Scientist: The site on this target, 60S ribosomal protein L22 from a Nitrososphaerales archaeon, mixes arginines and lysine with tyrosines and aliphatic side chains. How does a 63-residue minibinder accommodate both charge and hydrophobic surface?

The target is: MKKAEDGLITIKMNELKDLTQNLASFLKERVGVEASVQDDKVMVSKGGRSEMTARRLKVYLKRFLYLQGLRRKYRVLVKGGEMNLVKLKEEVKVS

The starting binder is: QYDLKEFSKEEIKLVEKQFDKDLDFFDKMLMKFAEAYGGNKEGGKKAENIVYSIVLRYIKKYQ

Backbone model:
Amino acid sequence: MKKAEDGLITIKMNELKDLTQNLASFLKERVGVEASVQDDKVMVSKGGRSEMTARRLKVYLKRFLYLQGLRRKYRVLVKGGEMNLVKLKEEVKVS
Amino acid sequence: QYDLKEFSKEEIKLVEKQFDKDLDFFDKMLMKFAEAYGGNKEGGKKAENIVYSIVLRYIKKYQ
């Protein structure tokens, strides 16, 4: 039974692990979704306003990256039902 | 710099409800303003403040 996984979407912070608490706070306080921190991950439940989907969450994560000034360096990738904040190998940071 | 506290909790809820009705449109609007302000953290904060102001003005006008 995957009841807990059906109600949760996992966000892997990867190289942005120092921002894990900031993302959880943004999601809870600004967006109004239930989010918690476990290790270097943010767990999002489908409580709150409207049905939370990976697509909707991706938009919120992109907004967070814009607010942190990281949009040019990181992207949101969905893999195997999990969301990942992935650093680009693009040469923008050296420019 | 803008102050996030300029918007009440109720105003923030109204804006976020409006965003949820058309996330793609508002994502694009935020992106445009954030890039116009340099794509840095300060620019992102300014962009969000401007977008909130625009949306609230629209909501109040058409209620």
């Amino acid at each position: 039974m995957k009841k807990a996984e059906d109600g949760l979407i996992t966000i892997k912070m990867n190289e942005l692990k120092d921002l894990t608490q900031n993302l959880a706070s943004f999601l809870k306080e600004r967006v109004g979704v239930e989010a918690s921190v476990q290790d270097d991950k943010v767990m999002v439940s489908k409580g709150g306003r409207s049905e939370m989907t990976a697509r909707r969450l991706k938009v919120y994560l992109k907004r967070f990256l814009y607010l942190q000034g990281l949009r040019r360096k990181y992207r949101v990738l969905v893999k195997g039902g999990e969301m990942n904040l992935v650093k680009l190998k693009e040469e923008v940071k050296v420019s | 710099q803008y102050d996030l506290k300029e918007f009440s909790k109720e105003e923030i809820k109204l804006v976020e409800k409006q965003f949820d009705k058309d996330l793609d449109f508002f994502d694009k609007m935020l992106m445009k303003f954030a890039e116009a302000y340099g794509g840095n953290k300060e620019g992102g904060k300014k962009a969000e403040n401007i977008v909130y102001s625009i949306v609230l003005r629209y909501i109040k006008k058409y209620q």

Colleague: Initially, binder E16, D20, D24, D27 and E48 form salt bridges to target R63, R56, R55, K62 and R30, respectively, while hydrophobic side chains lie along the target's helical face. All structures here are computed, and the outcomes are predictions drawn from them rather than measurements.

Scientist: What does Y to F at position 52 do?

Colleague: Predicted affinity is essentially unchanged, so the starting design remains the current lead. This third-helix ring grazes target R30 before and target R63 afterward, suggesting its hydroxyl matters little.

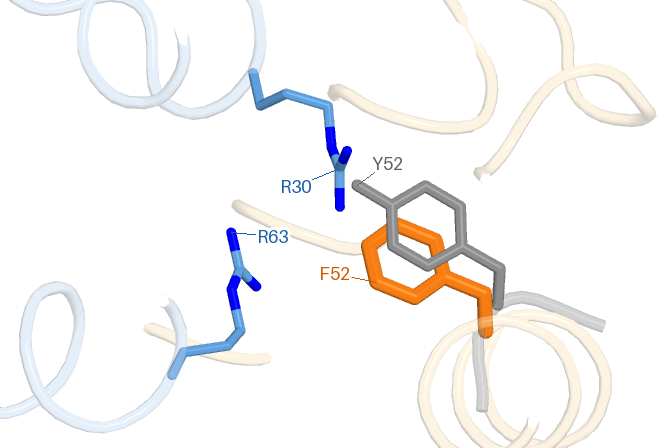
Y to F at position 52 near target R30 and R63, with the old side chain gray, the new one orange and target residues blue. These views use one predicted model apiece and draw its polar contacts as dashes; the text follows the consensus of the predictions, so the two can differ.

Scientist: And L to F at position 30?

Colleague: That brings a large predicted gain and becomes the current lead. In the second helix, leucine packs against target R63, whereas phenylalanine also reaches target Y66. A broad ring plausibly suits both the arginine's flat end and the tyrosine. Binder E35 also gains packing and a hydrogen bond with Y66, and binder E16 meets target V31, although binder L23 leaves target Y60.

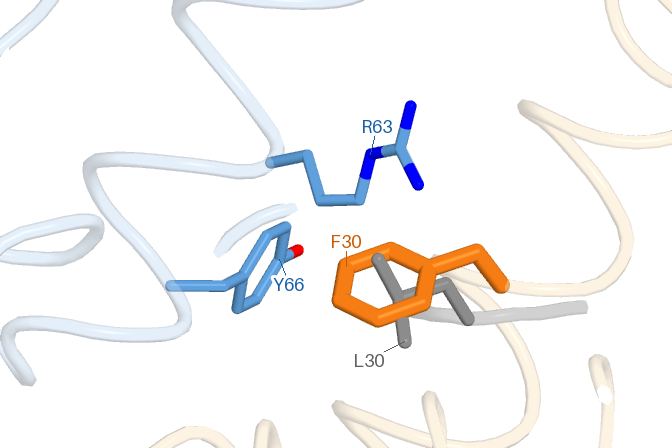
L to F at position 30, with target R63 and Y66.

Scientist: What about V to A at position 55?

Colleague: The candidate is predicted to bind better, and it becomes the current lead. Neither residue at this third-helix position steadily touches the target, so contacts don't explain it. Alanine's preference for helices might contribute.

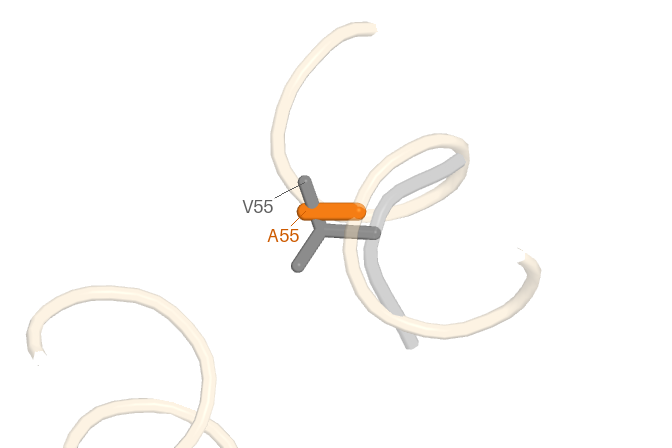
V to A at position 55, with no target residue close enough to draw.

Scientist: Suppose we combine L to Y at position 23, D to A at 27, K to R at 41 and E to K at 48?

Colleague: Predicted affinity falls sharply, and the current lead stays. No reliable binding arrangement emerges, so new contacts are unknown. The replacements remove the acids paired with target K62 and R30, and enlarge the residue against target R56 and V59. Lost charge pairing or crowding could be responsible.

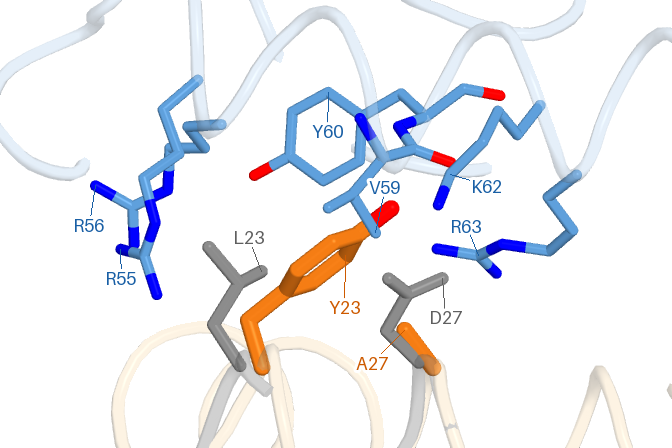
L to Y at position 23 and D to A at 27, overlaid on the earlier pose beside target R55, R56, V59 and K62.

Scientist: How does A to Q at position 36 fare?

Colleague: The modelled interaction is about as strong, so alanine stays. Neither side chain at this second-helix position holds a target contact. Binder Y2 newly meets target N22 and F26, without evident benefit.

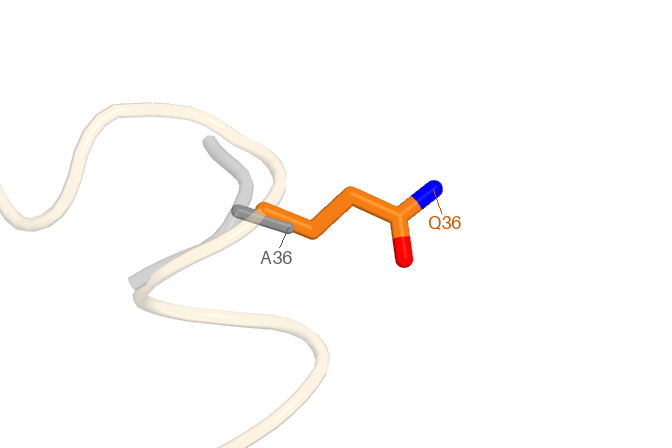
A to Q at position 36, with no target residue in range.

Scientist: And K to E at position 5?

Colleague: Predicted binding holds level, and lysine is kept. Neither residue engages the target from this loop, so an added acid apparently achieves little without a partner.

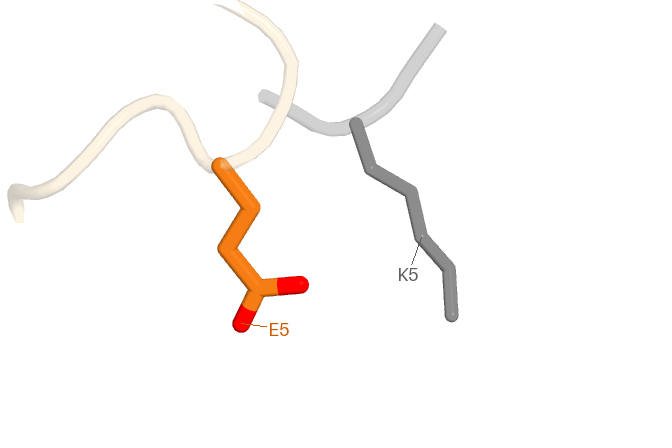
K to E at position 5, with the old binder overlaid on the new pose and no target residue nearby.

Scientist: What happens with G to W at position 39?

Colleague: There is a large predicted loss, so glycine stays. It sits in the loop after the second helix, just brushing target Y66 and R72. Tryptophan packs against both and target R71, but binder E35 loses its hold on Y66. New contacts elsewhere, including binder E48 pairing with target R63, apparently fail to compensate.

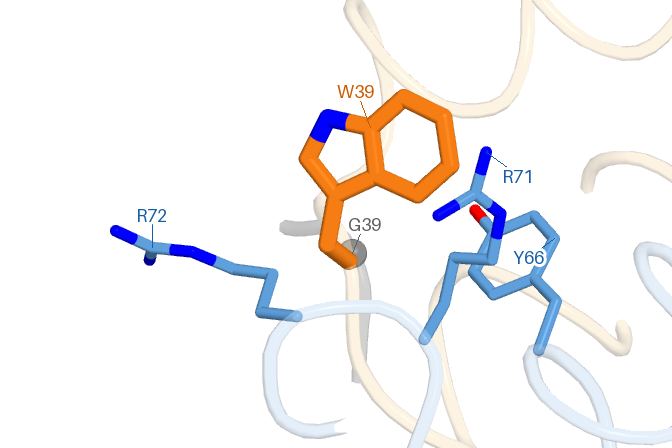
G to W at position 39, with target Y66, R71 and R72.

Scientist: Next door, G to E at position 38?

Colleague: The modelled interaction gets much weaker, and the current lead stands. Glutamate turns a glancing contact with target R72 into a salt bridge, but binder E35 loses both R72 and target Y66. The new acid may compete with the existing one, or the loop may need glycine's backbone freedom.

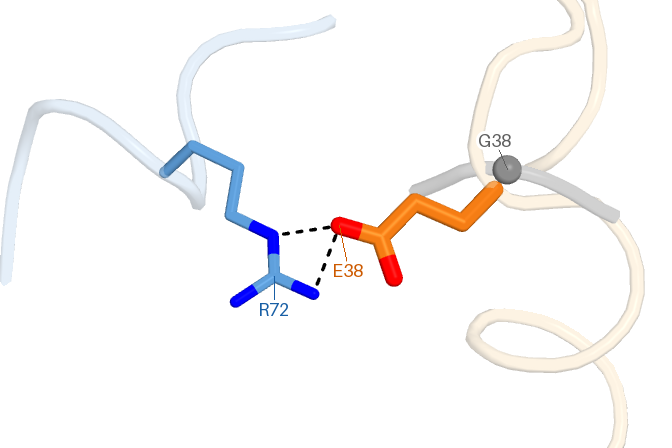
G to E at position 38, with target R72.

Scientist: Take F to Q at position 19, D to M at 27, F to T at 30 and E to F at 35.

Colleague: That candidate is predicted to bind much worse and is set aside. Binder Q19 and T30 hydrogen-bond to target R63, where rings previously packed. Binder M27 and F35 pack against target K62 and R72, respectively, but cannot form salt bridges. Binder E16 and D24 lose theirs too. Weakened charge pairing is a plausible cause, though no replacement is isolated.

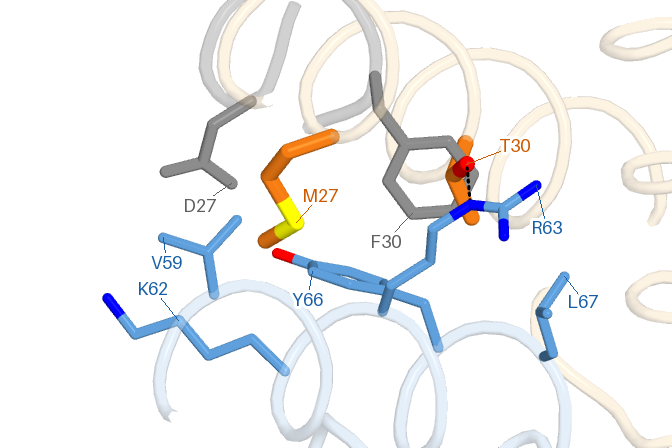
D to M at position 27 and F to T at 30, with target V59, K62, R63, Y66 and L67.

Scientist: What of G to T at position 44?

Colleague: Predicted affinity hardly moves, so glycine remains. In the third helix it skims target Y66 and L67, while threonine packs on both and hydrogen-bonds to Y66's backbone. Why that brings no gain is unclear.

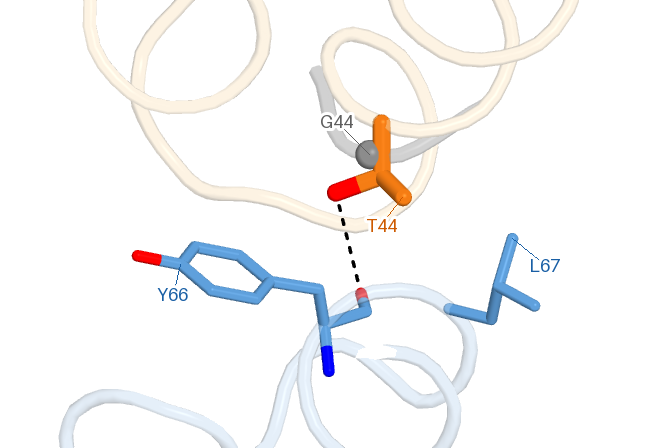
G to T at position 44, with target Y66 and L67.

Scientist: And G to E at position 39?

Colleague: Predicted affinity falls steeply, and the replacement is dropped. Glutamate packs on target Y66 and R72, while binder E35 loses both. Since such different side chains as tryptophan and glutamate disturb E35, this position probably needs glycine's small size or flexibility.

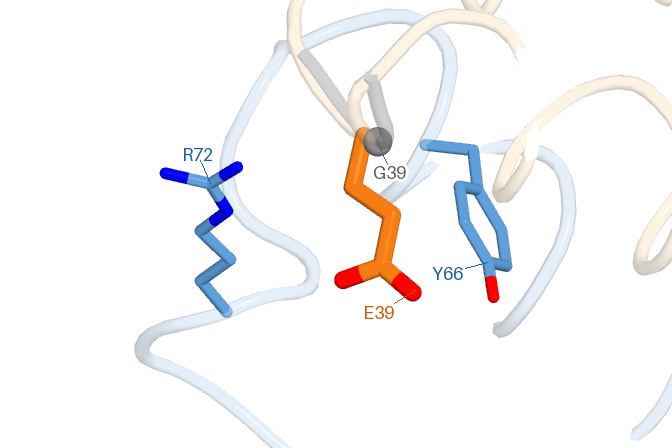
G to E at position 39, with target Y66 and R72.

Scientist: How about Q to S at position 1, D to P at 3, M to T at 31 and N to R at 49?

Colleague: The modelled interaction gets stronger, making this the current lead. In the second helix, methionine's packing on target K62 gives way to threonine hydrogen-bonding to K62 and resting against target Y66. Binder E48 also gains a salt bridge to target R63. The other replaced positions make no steady target contact before or after. Threonine's hydroxyl and methyl may suit this mixed patch, but the credit belongs to the group.

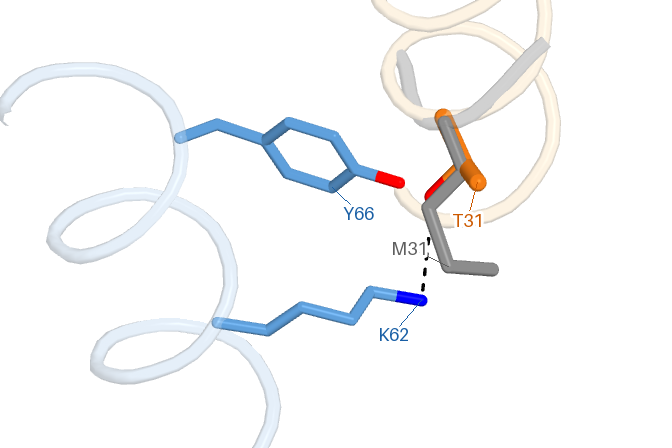
M to T at position 31, with target K62 and Y66.

Scientist: Consider L to I at position 4, L to E at 23, E to L at 35 and K to R at 41.

Colleague: It is predicted to bind worse, so the current lead is retained. Binder positions 4 and 41 keep their partners, target R30 and Q68, and binder E23 adds a salt bridge to target R56. However, binder L35 abandons target Y66 and R72 for V94 and S95. Binder T31 also leaves Y66, and binder E48 leaves target R63. Those losses may outweigh the new pair.

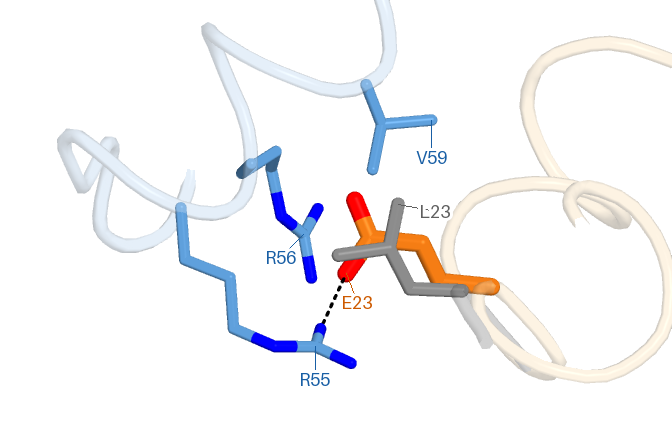
L to E at position 23, with target R55, R56 and V59.

Scientist: What about E to Y at position 16, D to K at 20, D to E at 24 and E to D at 48?

Colleague: The predicted loss is large, and none is kept. Binder positions 16, 20 and 24 lose their salt bridges to target R63, R56 and R55. Binder Y16 packs on target V31 and Y60, while binder K20 turns to target S50. The shorter binder D48 keeps target R30 but misses R63. Both charge and reach seem to matter.

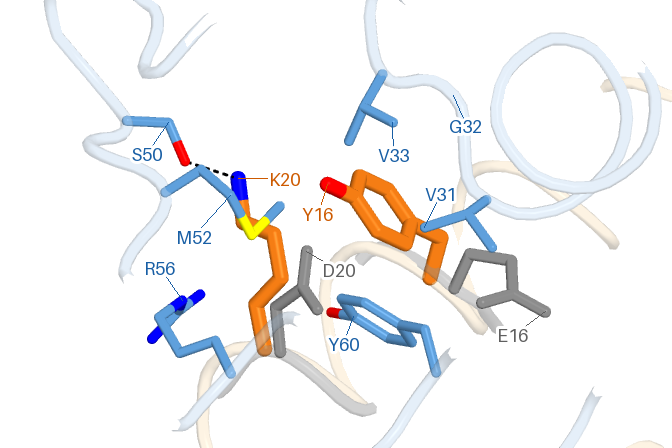
E to Y at position 16 and D to K at 20, with target V31, S50, R56 and Y60.

Scientist: And E to Q at position 16, D to Q at 20, L to V at 23 and K to V at 45?

Colleague: Predicted binding gets far weaker, with no dependable pose to inspect, so the current lead holds. Glutamines lack the charge that paired with target R63 and R56, which may matter more than losing binder K45's light touch on target L67. The valines could also destabilize their helices.

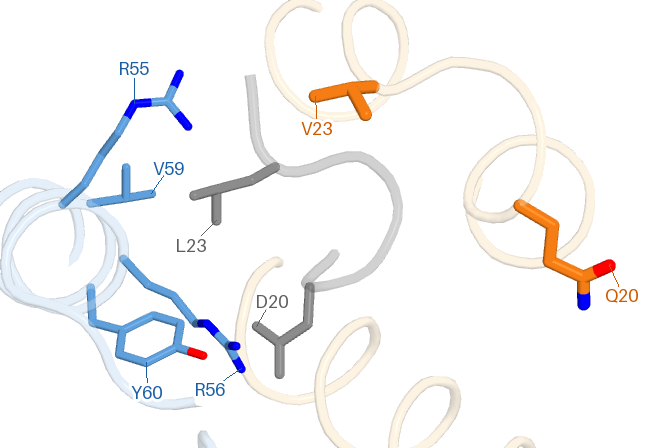
L to V at position 23 and D to Q at 20, overlaid on the earlier pose beside target R55, R56, V59 and Y60.

Scientist: What comes of F to L at position 19, L to A at 23, F to N at 30 and E to R at 35?

Colleague: Predicted affinity falls, and these are not carried forward. Binder L19 and N30 only graze target R63, and binder A23 loses target R56 and V59. Binder R35 still packs on target Y66, but without the hydrogen bond or the salt bridge to target R72. Thinner packing and reversed charge probably both contribute.

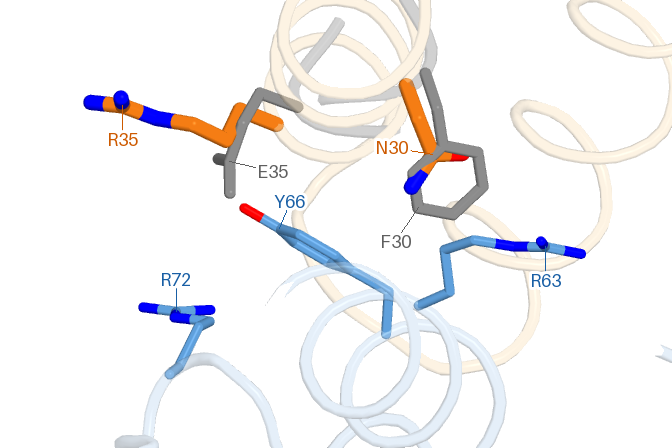
E to R at position 35 and F to N at 30, with target R63, Y66 and R72.

Scientist: Which design comes out best overall?

Colleague: The one combining F30 and A55 with S1, P3, T31 and R49. It is predicted to bind far better than the start, with a confidently modelled interface.

Its sequence is: SYPLKEFSKEEIKLVEKQFDKDLDFFDKMFTKFAEAYGGNKEGGKKAERIVYSIALRYIKKYQ

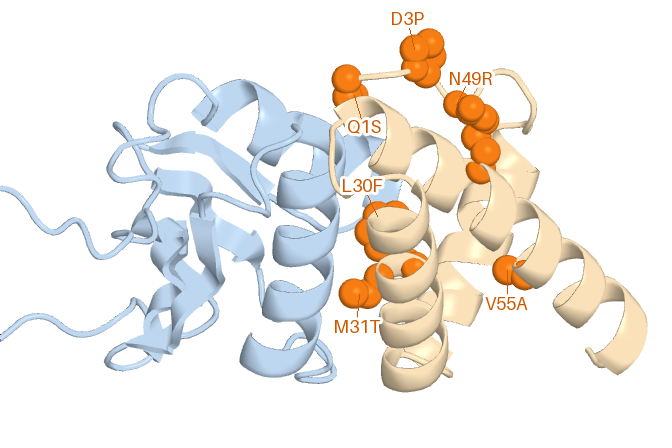
The final complex, with the target pale blue, the binder pale orange and side chains that differ from the start as orange spheres.

Scientist: So what does this target want?

Colleague: The predictions favor acids at binder positions 16, 20, 24, 27, 35 and 48, facing the target's arginines and K62. Among them they favor hydrophobic packing: binder F19 on target R63, binder L23 on target R56 and V59, and especially binder F30 against target R63 and Y66. Of these positions, only 30 is changed on its own, so the others are less certain. Small, polar binder T31 fits beside target K62, and alanine is favored at binder position 55, away from the interface.

They also favor keeping glycine at binder positions 38 and 39. Avoid neutralizing or reversing the paired acids, shrinking the central packing residues, or adding contacts that cost binder E35 its hold on target Y66 and R72.